Client: The target is the ribosomal protein S18 acetylase RimI from Nocardioides: MEPPAVRPAVRHARAADLARIQAIEDAGVPLFEEQFGDLTGDVLASPGDDGRDRVGEPGYLLVSGPVGEPVGFAHVVYVDGLAHLAQLSVLPTEARRGVGSALVREALAEAWHAGFDRMTLTTYRDVPFNGPFYARLGFEEAGETEPFLRRQRDHERSLGLDRHGPRVVMVARLGRPRRP

The starting minibinder is: EDWLFLVFQFFKQLERVGLSDEEKKELVRRILRRYRRSGDNEKAIRLLRHFLENPDGFEDFERFYEEWAQ

Folding the sequences together gives this model.
Amino acid sequence: MEPPAVRPAVRHARAADLARIQAIEDAGVPLFEEQFGDLTGDVLASPGDDGRDRVGEPGYLLVSGPVGEPVGFAHVVYVDGLAHLAQLSVLPTEARRGVGSALVREALAEAWHAGFDRMTLTTYRDVPFNGPFYARLGFEEAGETEPFLRRQRDHERSLGLDRHGPRVVMVARLGRPRRP
Amino acid sequence: EDWLFLVFQFFKQLERVGLSDEEKKELVRRILRRYRRSGDNEKAIRLLRHFLENPDGFEDFERFYEEWAQ
């Protein structure tokens, strides 16, 4: 196994990054259109959240890319005792450079250092850049065992997200970082 | 308890991002309104109000958190 020639740097978002966050999320819509077909009028094609709104929630916002020109982000929220990965987005033009994996690995590390024992998310089980992607990073399918997770899944059902296929909760257990 | 942790983590995020004082105050006002609706977490509400009065003054933030967590 060979490591990538260059690993993407991950950092906390600065104010200059916030105006770019929504566009990174919105750039992912064509990837879902490749999976599901025309998404006109679908909630998946709705505008993403503004970066200023994301940093208005307890948690953290990680980015990759130059200050003011991020190419990907991971937003983790702290809710009901959980560290929940609310969104992971990478510009499609930066796909296959390991940016998404780097963002998730750093998100997991930060949650562990903040004292959490696990990270949760919801995603499409079978879409290659969703469930299978997270499984390679240590997430496993889980039940809707916490009230927040049940509320999140109920909300997603009400938005019609499940019409495209099964959605699942996934959980990664956080542990001591690997020794060198 | 949980509200105190969330408030201190929120303050850490605001400092990391480097928002202007006006932007920080606006975000603090939003979360203060949410916590007022949530119940009687008087310590969290008082801490959020303290921040609105002195957003620059959290250089001793970690020590202050430890004192409030007791």

Consultant: Every structure and outcome we discuss comes from computation, and none reflects a measured affinity.

Client: What does F10Q do to the starting binder?

Consultant: It underperforms in silico by a wide margin. In the parent, F10 on the binder's first helix lies against G56 and P58 of the target. With glutamine, the prediction cannot place the binder reliably. Glycine and proline offer a surface that suits a flat, nonpolar ring, and a flexible polar amide is probably a poor substitute. The parent stays.

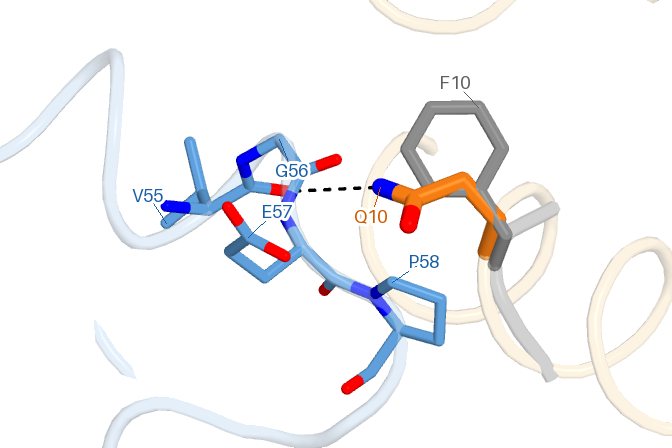
F10Q beside target residues V55, G56, E57 and P58, with the old side chain gray, the new one orange and the target's residues blue. In every panel, a dashed line is a polar contact in that particular model; the text counts only contacts that most of the models share.

Client: How about L6P+Q9E+V17L, all in the first helix?

Consultant: That design comes out level with the parent and is not kept. Proline at 6 retains the target's P58 but loses Y78, while glutamate at 9 touches Y78 as glutamine did. Leucine at 17 keeps the backbone hydrogen bond to the target's A15 and reaches farther, to A13 and L18. Gains and losses may cancel, so no single edit can be called harmless.

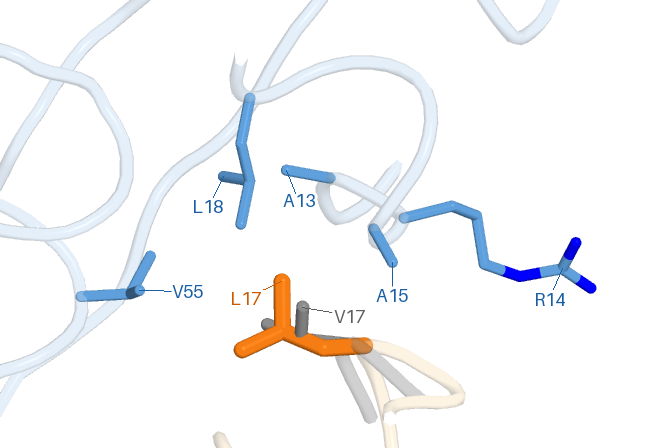
V17L with target residues A13, R14, A15, L18 and V55.

Client: And W3A+Q9A?

Consultant: This pair is predicted to be helpful, and the design becomes the parent. Binder position 3 has no lasting contact with the target as either tryptophan or alanine, and position 9 still rests against the target's Y78. The contacts therefore don't explain the gain. Alanine favors helices and may steady the first one, but the two edits cannot be judged separately.

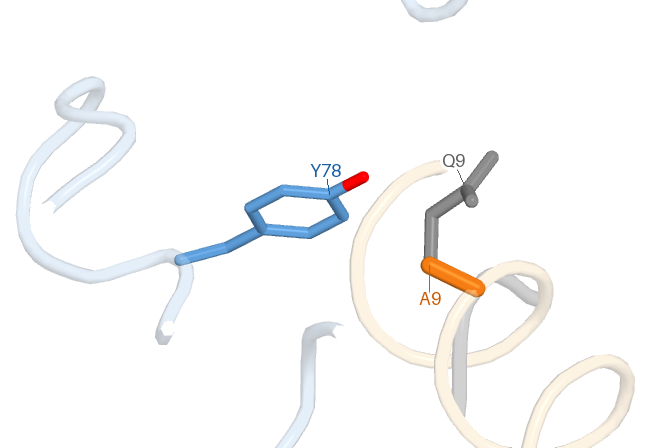
Q9A next to the target's Y78.

Client: What happens with F10A on this new parent?

Consultant: It is expected to be a much weaker binder. The parent's ring covers the target's G56, E57 and P58, and with alanine there is no trustworthy binding arrangement. Since a small nonpolar residue fares badly just as a polar one does, the size and shape of the ring seem to matter. F10 stays.

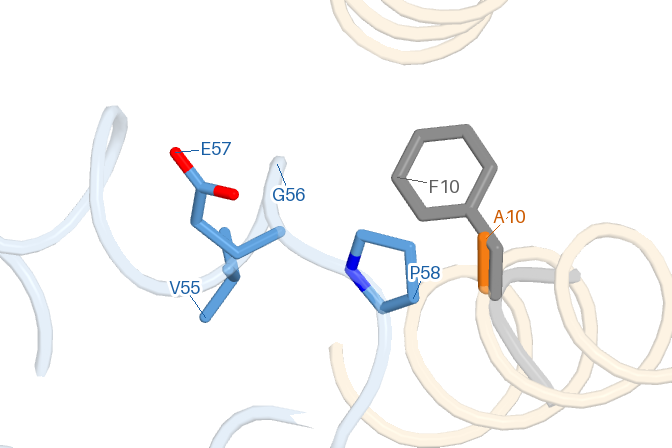
F10A alongside target residues V55, G56, E57 and P58.

Client: What about V17A?

Consultant: It comes out behind in the prediction. The binder's valine nestles among the target's R14, A15, L18 and V55. Alanine preserves the backbone hydrogen bond to A15 but gives up that packing, and the binder's L27 also loses the target's V55. A new touch between binder E23 and target R52 apparently doesn't compensate. Position 17 seems to need nonpolar bulk, and valine is retained.

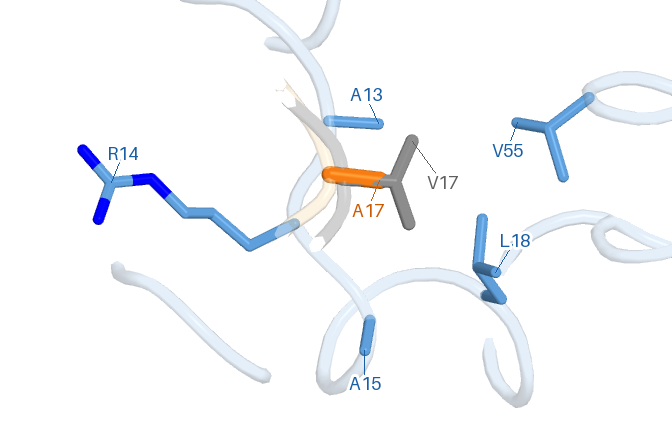
V17A among target residues A13, R14, A15, L18 and V55.

Client: What does R30K do in the second helix?

Consultant: It is predicted to be harmless, with no clear gain, so the parent keeps arginine. Both side chains are long and positively charged, and both form a salt bridge with the target's D53, which fits the similar outcome.

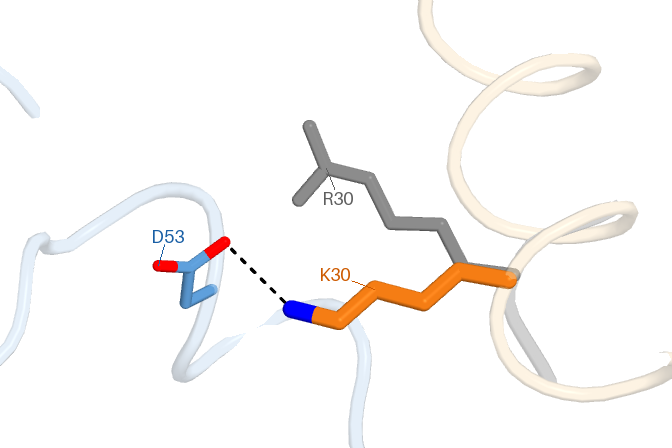
R30K with the target's D53.

Client: How does D2F+L6A+G57D fare?

Consultant: It outperforms the parent in silico, and all three edits carry forward. The binder's D2 has no stable partner, whereas phenylalanine settles against the target's Y78, V79, D80, G81 and F116. Alanine at 6 keeps the target's P58 and lets go of Y78. Binder position 57, in the fourth helix, stays out of the interface. The new ring, meeting a partly aromatic patch, is the likeliest source of the gain, though this design doesn't isolate it.

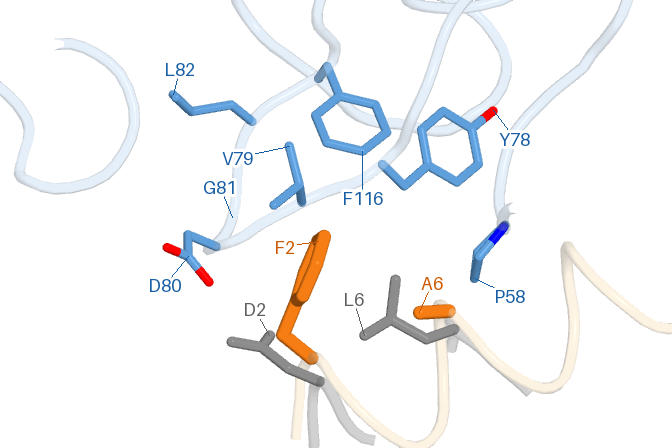
D2F+L6A with target residues P58, Y78, V79, D80, G81, L82 and F116.

Client: What if R30K is made on this parent?

Consultant: Here it comes out ahead in the prediction, and the design becomes the parent. Lysine forms a salt bridge to the target's D53 just as arginine does, so the contacts don't account for the difference. The same edit is neutral on the previous parent, which suggests that its benefit depends on the rest of the binder.

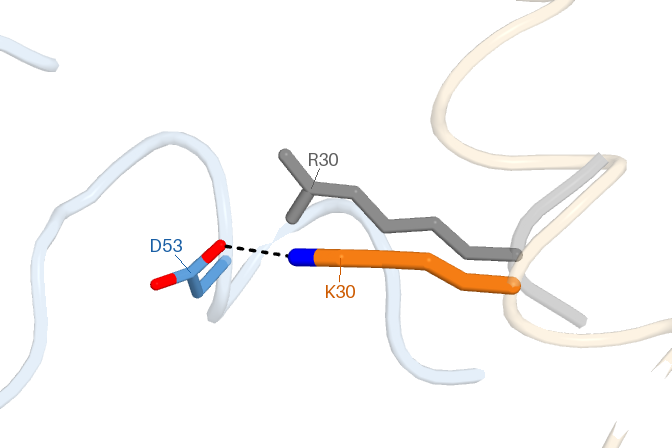
R30K near D53 of the target.

Client: What is the outcome for F10A+H50Q+F58M?

Consultant: The design underperforms in silico and is set aside. Alanine at 10 still meets the target's P58 but no longer G56. The binder's L27 loses the target's V55, while its Q13 picks up Y60. Binder positions 50 and 58, in the third and fourth helices, have no regular target contact before or after. Losing the ring at 10 is the natural suspect, although the other edits could affect the fold.

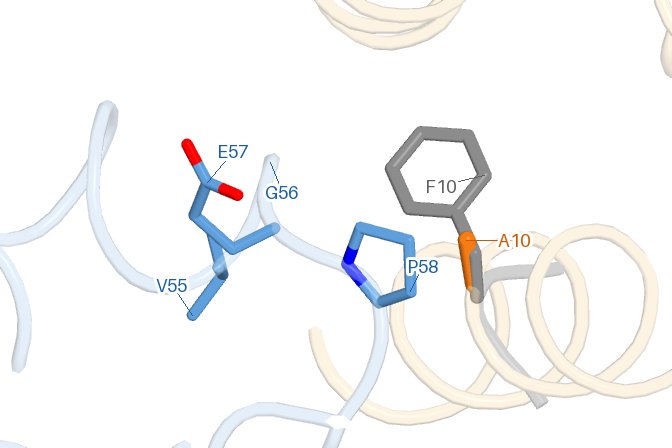
F10A near target residues V55, G56, E57 and P58.

Client: And F10A+V17A+D56G?

Consultant: It falls far behind in the prediction. Binder position 10 again loses the target's G56. Position 17 keeps its backbone hydrogen bond but trades packing against the target's A15 and V55 for R14. Binder position 56, in the fourth helix, is off the interface. The binder's R16 gains a hydrogen bond to the target's H12 and a salt bridge to E110, yet these apparently cannot offset shrinking two nonpolar anchors. The parent stands.

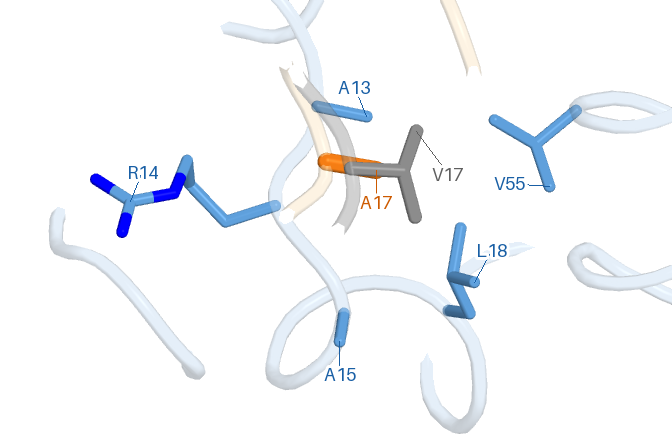
V17A with the target's A13, R14, A15, L18 and V55.

Client: What does R16A do?

Consultant: It is predicted to be harmful, so arginine stays. In the parent, R16 reaches from the first helix to lie against the target's H12. Alanine only grazes the target's A13 and R14. Arginine's length probably matters, and its charge may too, since some of the models pair it with the target's E110.

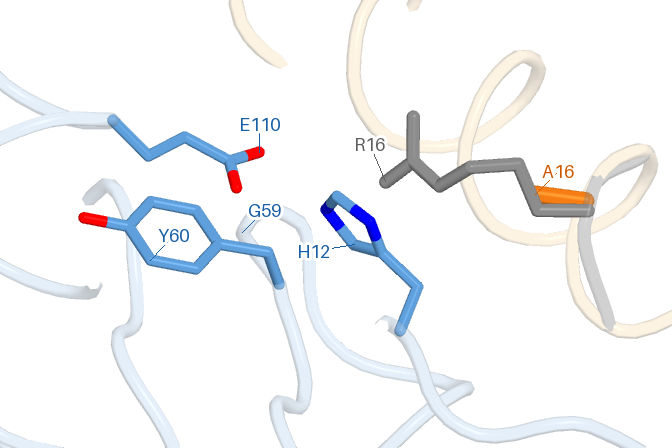
R16A with target residues H12, G59, Y60 and E110.

Client: How about F2H+F5Y+R16N?

Consultant: Expect a far weaker binder, and the edits are dropped. Histidine at 2 retains only the target's G81, abandoning Y78, V79, D80 and F116. Tyrosine at 5 meets the target's Y78 and F116 as phenylalanine does, and asparagine at 16 still touches H12. The smaller, more polar ring at 2 shows the clearest loss, but the added hydroxyl at 5 or the missing charge at 16 could contribute.

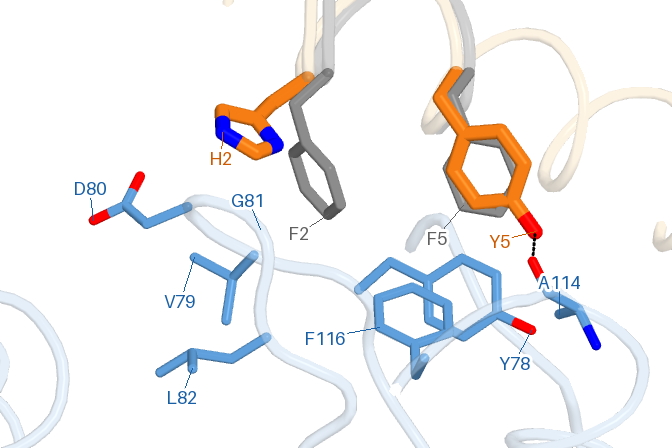
F2H+F5Y with target residues Y78, V79, D80, G81, L82, A114 and F116.

Client: What about F10A alone on the current parent?

Consultant: It underperforms in silico, so F10 remains. Alanine holds on to the target's P58 and loses G56, and the binder's L27 slips away from the target's V55. New contacts from binder Q13 to target Y60 and binder R16 to target H12 don't make up for it. Unlike the earlier lone F10A, this design still has a defined interface, perhaps because F2 supplies another anchor.

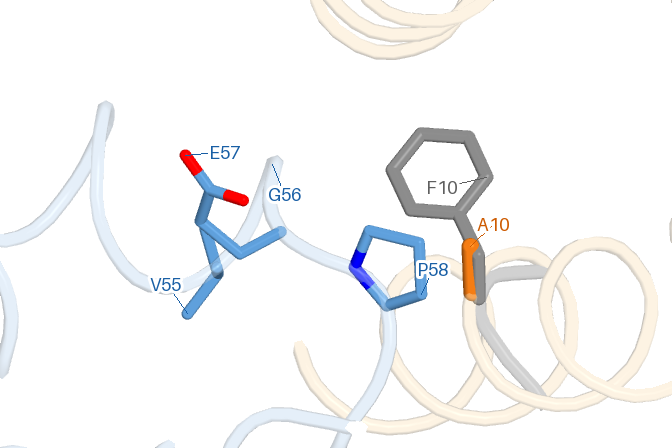
F10A against the target's V55, G56, E57 and P58.

Client: What happens with K30E?

Consultant: The edit is predicted to be very harmful and is not adopted. Lysine's salt bridge to the target's D53 disappears, and glutamate finds no lasting partner. The binder's L27 also loses the target's V55, while Q13 and R16 on the binder gain polar contacts. Two negative charges probably repel here, which fits both arginine and lysine being accepted at 30.

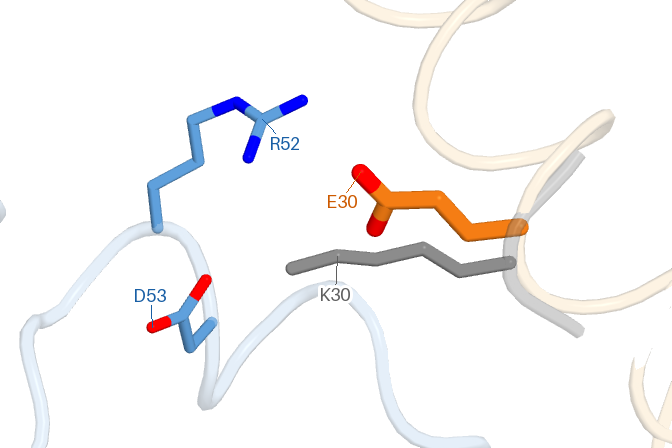
K30E with target residues R52 and D53.

Client: And Y35F?

Consultant: It performs about like the parent in silico, and tyrosine is kept. Y35, in the binder's second helix, only brushes the target's P58, and phenylalanine makes no consistent contact. The hydroxyl appears to contribute little at this edge of the interface.

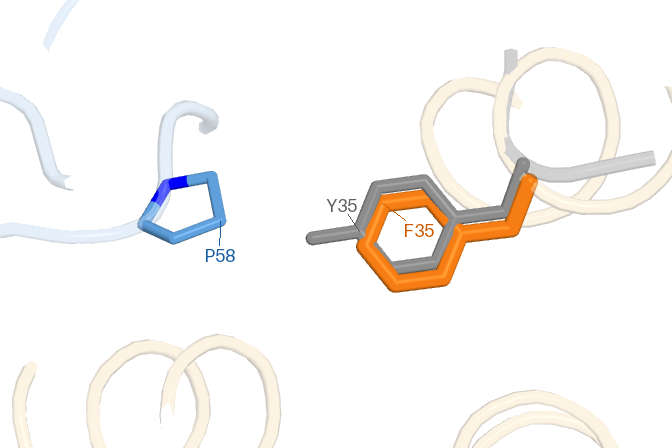
Y35F near the target's P58.

Client: What does D56G do on its own?

Consultant: It comes out behind in the prediction, and aspartate stays. Neither residue at binder position 56 has a stable target contact, so the interface offers no explanation. Glycine may loosen the fourth helix, or the lost charge may matter to the binder's fold.

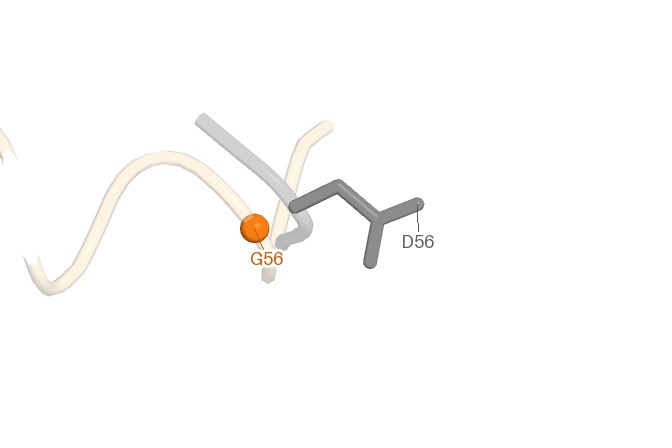
D56G in the binder, with no target residue close enough to be drawn.

Client: Which design is best overall?

Consultant: The one combining D2F+W3A+L6A+Q9A+R30K+G57D. It is expected to be a much stronger binder than the start, and its interface is predicted with confidence.

Its sequence is: EFALFAVFAFFKQLERVGLSDEEKKELVRKILRRYRRSGDNEKAIRLLRHFLENPDDFEDFERFYEEWAQ

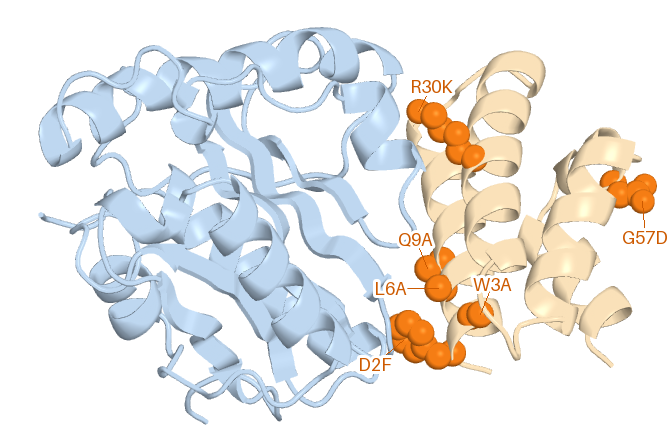
The whole final complex, with the target pale blue, the binder pale orange and the side chains that differ from the start as orange spheres.

Client: So what does this target want from a binder?

Consultant: The predictions favor nonpolar anchors along the binder's first helix. Phenylalanine at 10 covers the target's G56 and P58, and phenylalanines at 2 and 5 meet the patch around Y78 and F116. Position 17 suits valine, or possibly leucine, beside the target's A15 and V55. Alanine suffices at 6 and 9, and arginine is preferred to alanine at 16, by the target's H12. The binder's Q13 hydrogen-bonds to the target's backbone, though no edit tests it.

On the second helix, the predictions favor a positive charge at 30 facing the target's D53, with lysine ahead on the later parent. Also untested, the binder's E23 and R34 form salt bridges with the target's R52 and E57 respectively, while its L27 and I31 cover the target's V55, G56 and P58.

The predictions argue against a small or polar residue at binder position 10, alanine at 16 or 17, a negative charge at 30, glycine at 56 and, less certainly, histidine at 2.